Nanobody variants against a plant Impact N-terminal domain

The binder covered a patch of β-strands, with the loops and helices beside them, on the Impact N-terminal domain-containing protein from Mesangiospermae. This surface offered exposed backbone groups, a cluster of hydrophobic side chains and a scattering of charges. All structures and all changes in binding described here came from computation, and none was checked by experiment.

Target sequence: MVTASSSTNNAGAFTTIKERVTFEREIKKSRFIAIAGPISDERSAHSFLSEFRDPRATHNCWAYKVGDQYRSNDDGEPSSTAGKPIHSAIVSSGIDRVMVVVIRYFGGIKLGSGGLVRAYGGVAAECLKNAPTCLVKSKVRDYLLGIFVAYSTNFICILRKMFCMLWRIFYFFAFYCAIH

Starting nanobody: EVQLVESGGGVVQPGRSLRLSCAASGFRLKLFYMHWVRQAPGKGLEWIGNINGDGTTNYNPSLKSLVTISRDDSTNTLYLQMNSLRAEDTAIYYCARSGSESSDYSDYLSYITSWGKGTLVTVSS

Folding the sequences together gives this model.
Amino acid sequence: MVTASSSTNNAGAFTTIKERVTFEREIKKSRFIAIAGPISDERSAHSFLSEFRDPRATHNCWAYKVGDQYRSNDDGEPSSTAGKPIHSAIVSSGIDRVMVVVIRYFGGIKLGSGGLVRAYGGVAAECLKNAPTCLVKSKVRDYLLGIFVAYSTNFICILRKMFCMLWRIFYFFAFYCAIH
Amino acid sequence: EVQLVESGGGVVQPGRSLRLSCAASGFRLKLFYMHWVRQAPGKGLEWIGNINGDGTTNYNPSLKSLVTISRDDSTNTLYLQMNSLRAEDTAIYYCARSGSESSDYSDYLSYITSWGKGTLVTVSS
């Protein structure tokens, strides 16, 4: 079976986080709690934030990545000292479809801009370091000119957990269903 | 400071039920995975189960029908309900916290970062 191959056969594949992970660290009396978890789009990122933010905390900083789309927020920390370091940690981890919220309870000692960058980036990176992940493959595919074979299987992928082996053997190869 | 304090242990007759409590301070239970673990005399640690922030629970398959884990976020307290107790359930029962979980029950103990002091449950006639 062919398909063009090129680096585009893997273009939709990505590694994502399997389940939520929380990591906590104290730095200069401030407590930083990083919470990382799976999201699919901007709306689920906002739901994740709403679930885990703490209105009593000094700051609820965050970033997320969904493919090439990302956003971040410093939530009252100096510009680019929290959200951007968190996003950089996500990018360095290689994990996609992920949001990280870092909740800070100020402990009375200011860290300065460099200290904040290291604190937010470090705690996010540590949270992601041992996160359980999985690879999500794009369906690929193609042929001959055409190429929307994978479109119709989107709904089935949600239910695939129960029939994973059967789908792998029987229908990943919609190649037998020629496309004209 | 993170603290986990178990209570509710003691001597109980076989066949009875018992509920253990774990009062947590220094953090909100819903942000972490919370676990119950026990250690019978002369034995290793045995993971009983956990509860996630959204209330989802997972149990050791060998204990699943005998135990229930619950959480009260307003009092920041974790509970373990144990039913139909047997002599082999005699153990020190620990409350524990982790930031992550695993689908492999043998790995859950390696994720635990904070432990309570434990409460002894003795099942005897």

Residues are numbered sequentially along each chain, not by an antibody scheme. In the starting model, the binder's CDR1 reached from target R20 and T22, across I33 and I103, to E51 and D54. CDR2 supplied a hydrogen bond from N52 to target R20, and CDR3 lay along the target between E19 and E24. Each variant was made from, and compared with, the best design up to that point, called the baseline.

1. R97F replaced a CDR3 arginine that formed a salt bridge with target E24. Predicted binding was greatly reduced, and the starting design remained the baseline. The variant could not be placed reliably on the target. Phenylalanine has no charge to offer a carboxylate, so loss of the ion pair was the likely cause.

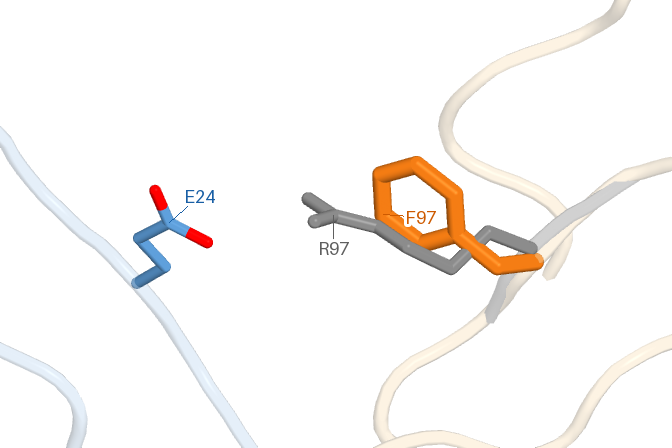
R97F laid onto the earlier pose near target E24, with the old side chain gray, the new one orange and target residues blue. Only one of the repeated predictions is pictured each time, with dashes for its possible hydrogen bonds; the text counts only contacts that most of the models share.

2. S100R lengthened a CDR3 residue that rested against target V21. The variant ranked higher and became the baseline. The arginine kept the V21 contact, reached target P132 and hydrogen-bonded to the backbone of target N130, although binder R28 lost its salt bridge with target D54. A long aliphatic stem with a hydrogen-bonding tip probably engaged surface that serine was too short to use.

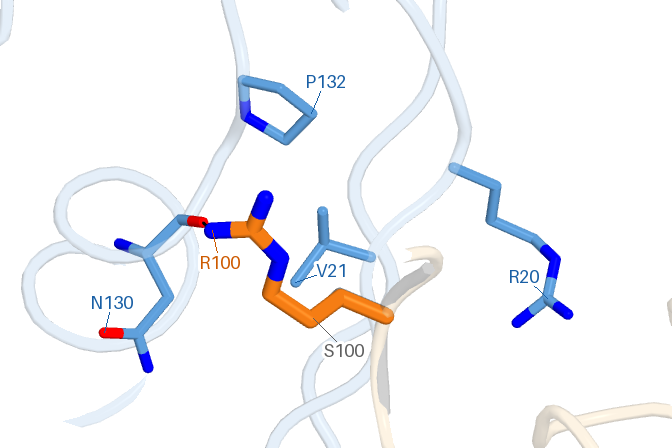
S100R with target R20, V21, N130 and P132.

3. G99R added a long, charged side chain where the CDR3 backbone hydrogen-bonded to the backbone of target T22. It came out far behind in the prediction and was dropped. No dependable binding mode emerged. Glycine's flexibility may have helped the two main chains meet.

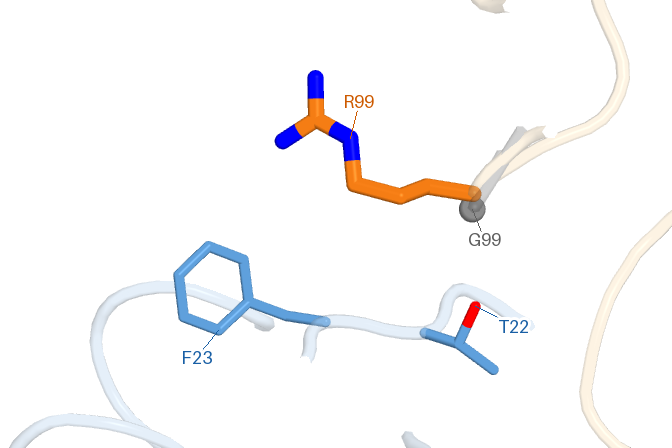
G99R with target T22 and F23.

4. G99Y put an aromatic ring on the same glycine, the backbone partner of target T22. The mutation was predicted to impair binding, so glycine stayed. The backbone bond survived, and the tyrosine lay against target T22, F23 and E24. CDR1 gained some packing, while binder R28 lost a hydrogen bond to the backbone of target F52. The added contacts apparently did not repay the cost of replacing glycine.

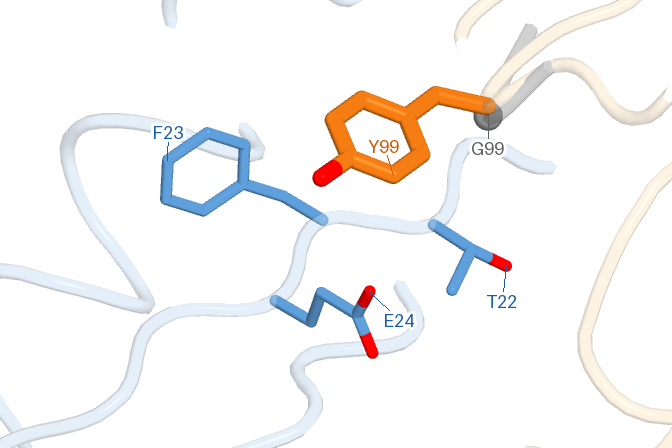
G99Y with target T22, F23 and E24.

5. G26L changed a CDR1 glycine whose backbone hydrogen-bonded to target R31. Predicted binding was improved, and G26L joined S100R in the baseline. Leucine kept that bond and made no new contact itself, but binder F32 now met target I33. The benefit may have been indirect, with a less flexible residue settling the loop.

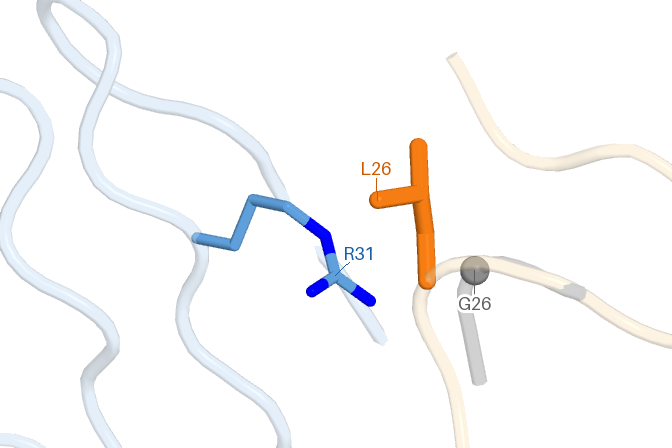
G26L with target R31.

6. Y33F removed the hydroxyl from a CDR1 tyrosine that lay against target R20 and hydrogen-bonded to its backbone. This variant ranked lower and was not kept. The binder shifted on the target, and the phenylalanine only grazed R20. Since the two residues differ by the hydroxyl alone, its hydrogen bond probably held the ring in place.

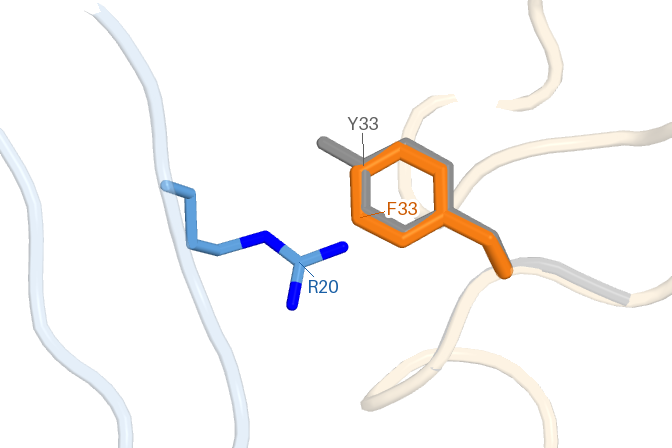
Y33F with target R20, the old binder laid onto the new pose.

7. Y33V exchanged the same tyrosine, with its packing and hydrogen bond at target R20, for a short branched residue. It was expected to reduce affinity sharply, and the baseline stood. The prediction gave no trustworthy complex. Valine lacks both hydroxyl and ring, and its larger penalty compared with phenylalanine suggested that the ring had value too.

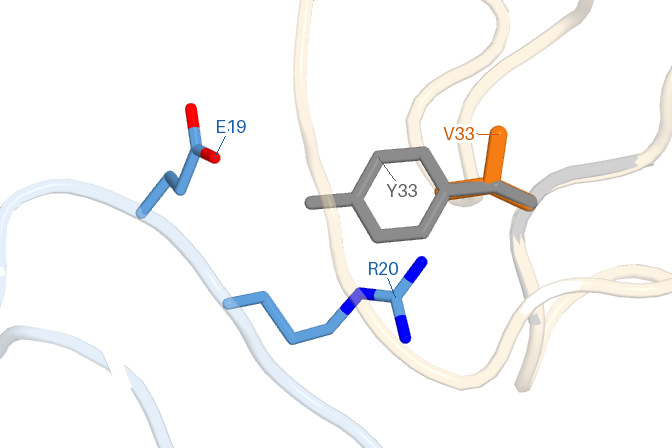
Y33V laid onto the earlier pose, with target E19 and R20.

8. G99Q introduced a neutral, polar side chain at the glycine paired with target T22. The variant ranked much lower and was set aside. Its position on the target was uncertain. Because glutamine fared like arginine, positive charge alone was unlikely to explain the trouble at this site.

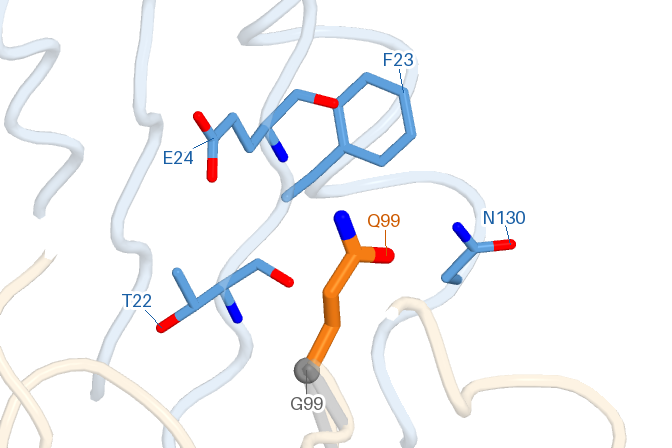
G99Q laid onto the earlier pose, with target T22, F23, E24 and N130.

9. G99S made a much smaller addition to that glycine, beside its backbone bond to target T22. Predicted binding was strongly reduced, leaving the baseline as it was. Yet serine preserved the bond, added another to the T22 backbone and pressed against that residue. These contacts did not explain the result, though a cost in loop conformation was possible.

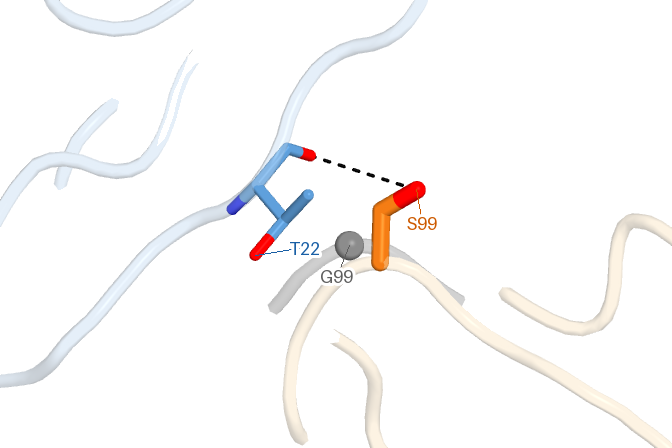
G99S with target T22.

10. F32V shrank a CDR1 residue whose ring rested on target T22 and I33. The variant fell well behind in the prediction, and phenylalanine was retained. No convincing arrangement of the two proteins was found. Valine is also hydrophobic, but it was probably too short to span those strand residues as a broad, flat ring could.

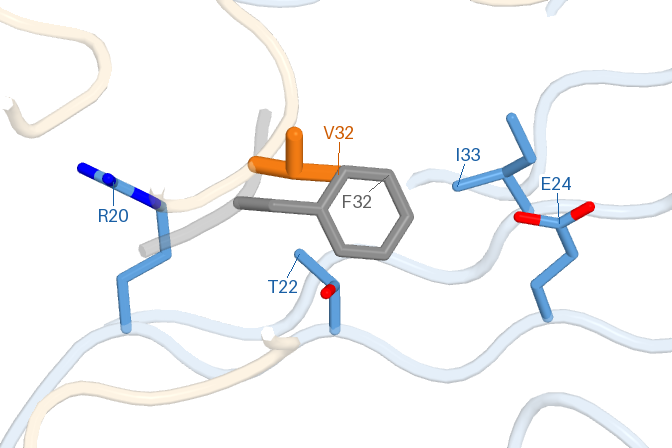
F32V with target R20, T22, E24 and I33.

11. D104E extended an acidic CDR3 residue that had no lasting contact with the target. Predicted binding was essentially unchanged, and the mutation was not carried forward. Glutamate found no steady partner either. An extra methylene, with the same charge and outside the contact surface, presumably altered little that the target could sense.

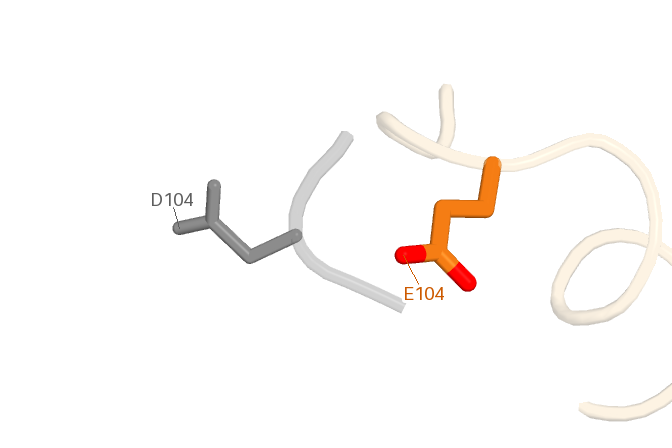
D104E, the old binder laid onto the new pose, with no target residue near enough to draw.

12. L31P altered a CDR1 leucine with two roles: its backbone hydrogen-bonded to target R20 and T22, and its side chain sat among target I33, I35 and F52. The mutation was predicted to impair binding severely and was discarded. The complex could not be modelled with confidence. Proline lacks an amide hydrogen, restricts the backbone and has less reach than leucine, so it could have disturbed both roles.

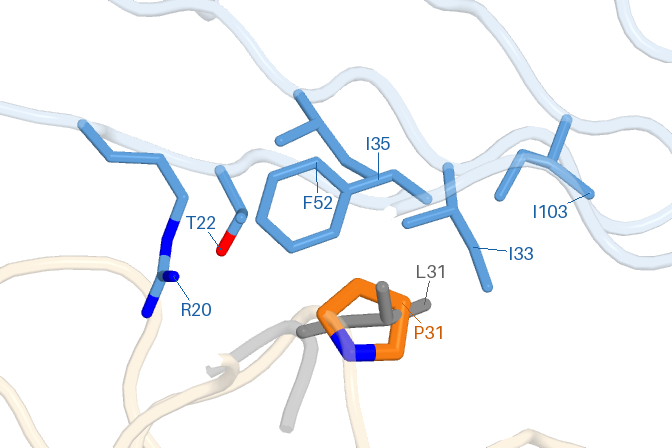
L31P with target R20, T22, I33, I35, F52 and I103.

13. R97H substituted histidine for the arginine paired with target E24. It came out behind in the prediction, so arginine remained. The binder moved, leaving histidine in only marginal contact with target E24 and R31. Binder L26 lost its bond to target R31, while binder L31 and F32 gained contacts with target I103 and E24, respectively. Histidine is shorter than arginine and mostly neutral, so, like phenylalanine, it probably could not replace the salt bridge.

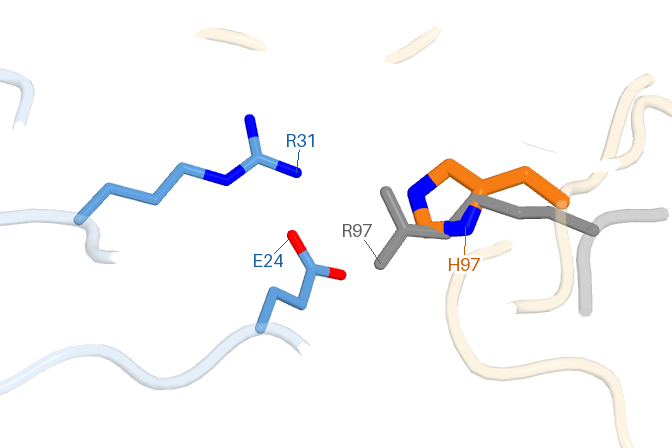
R97H with target E24 and R31.

14. L31Q placed a polar residue of similar size at the leucine that contacted target I33, I35 and F52 and bonded through its backbone to target R20 and T22. A large loss of affinity was expected, and leucine was kept. The variant had no well-defined placement. Glutamine has an ordinary backbone, which pointed to the side chain: an amide would give up its bonds to water for little return among these hydrophobic residues.

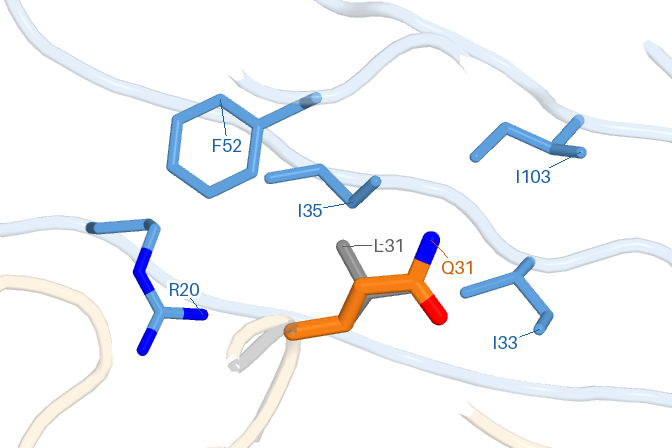
L31Q laid onto the earlier pose, with target R20, I33, I35, F52 and I103.

15. G99T brought a β-branched side chain to the glycine bonded to the target T22 backbone. It ranked far lower and was not adopted. The bond persisted in a shifted pose, with binder K30 now against target E51 and binder L31 against target I103. Small residues here had fared worse than tyrosine, so bulk alone was a poor explanation. A need for glycine's backbone freedom fitted better, with tyrosine's packing perhaps offsetting part of the cost.

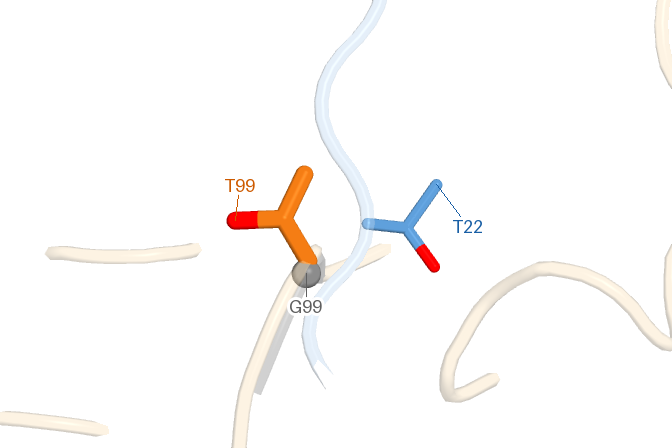
G99T with target T22, the old binder laid onto the new pose.

16. K30Y replaced a CDR1 lysine that, in the baseline, only brushed target R20, E51 and F52. The mutation was expected to enhance affinity and entered the baseline. Tyrosine hydrogen-bonded to the backbone of target R53, and binder L31 traded its contact with target I33 for one with I103. The stiffer side chain probably presented a hydrogen-bonding group to this target loop more steadily than lysine had.

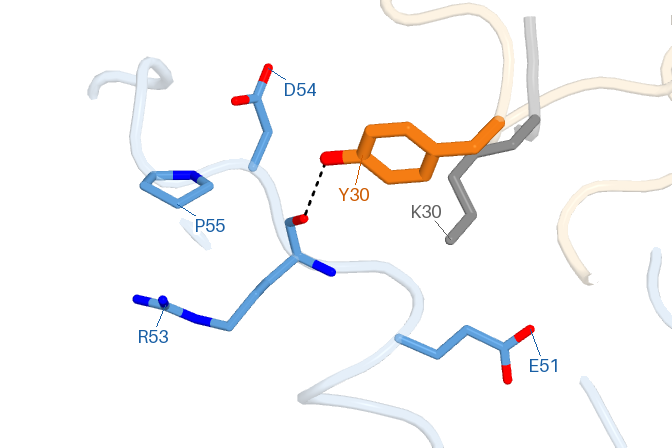
K30Y with target E51, R53, D54 and P55.

The best design overall carried G26L/K30Y/S100R. It ranked far higher than the start, and its interface was predicted with confidence.

Final nanobody: EVQLVESGGGVVQPGRSLRLSCAASLFRLYLFYMHWVRQAPGKGLEWIGNINGDGTTNYNPSLKSLVTISRDDSTNTLYLQMNSLRAEDTAIYYCARSGRESSDYSDYLSYITSWGKGTLVTVSS

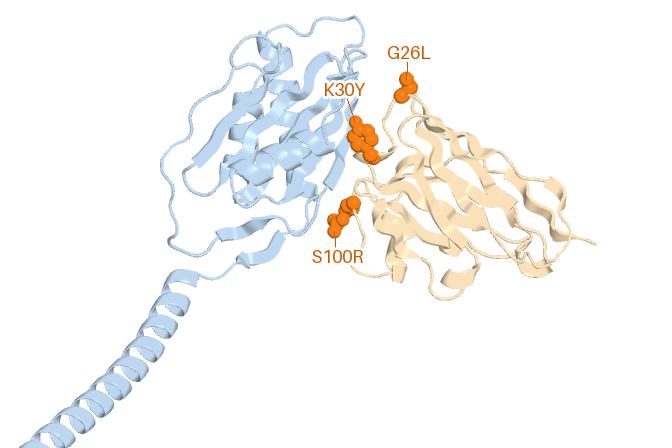
The whole final complex, with the target pale blue, the binder pale orange and the side chains that differ from the start as orange spheres.

For this target, the predictions favored a binder anchored along target R20 to E24 and on the neighbouring hydrophobic cluster. In CDR1, that meant leucine at 31 against target I35, F52 and I103, phenylalanine at 32 across target T22 and I33, and tyrosine at 33, with both ring and hydroxyl, at target R20. In CDR3, it meant a long, positive side chain at 97 for target E24 and glycine at 99 beside the target T22 backbone.

Around this core, the predictions favored side chains that could reach exposed target backbone, with tyrosine at binder position 30 bonding to R53 and arginine at 100 to N130. Leucine was also preferred to glycine at binder position 26. The changes they argued against were removing the charge at 97, shrinking the aromatics at 32 or 33, deleting the hydroxyl at 33, putting proline or a polar residue at 31, and adding a side chain at 99, even one that made extra contacts in the model.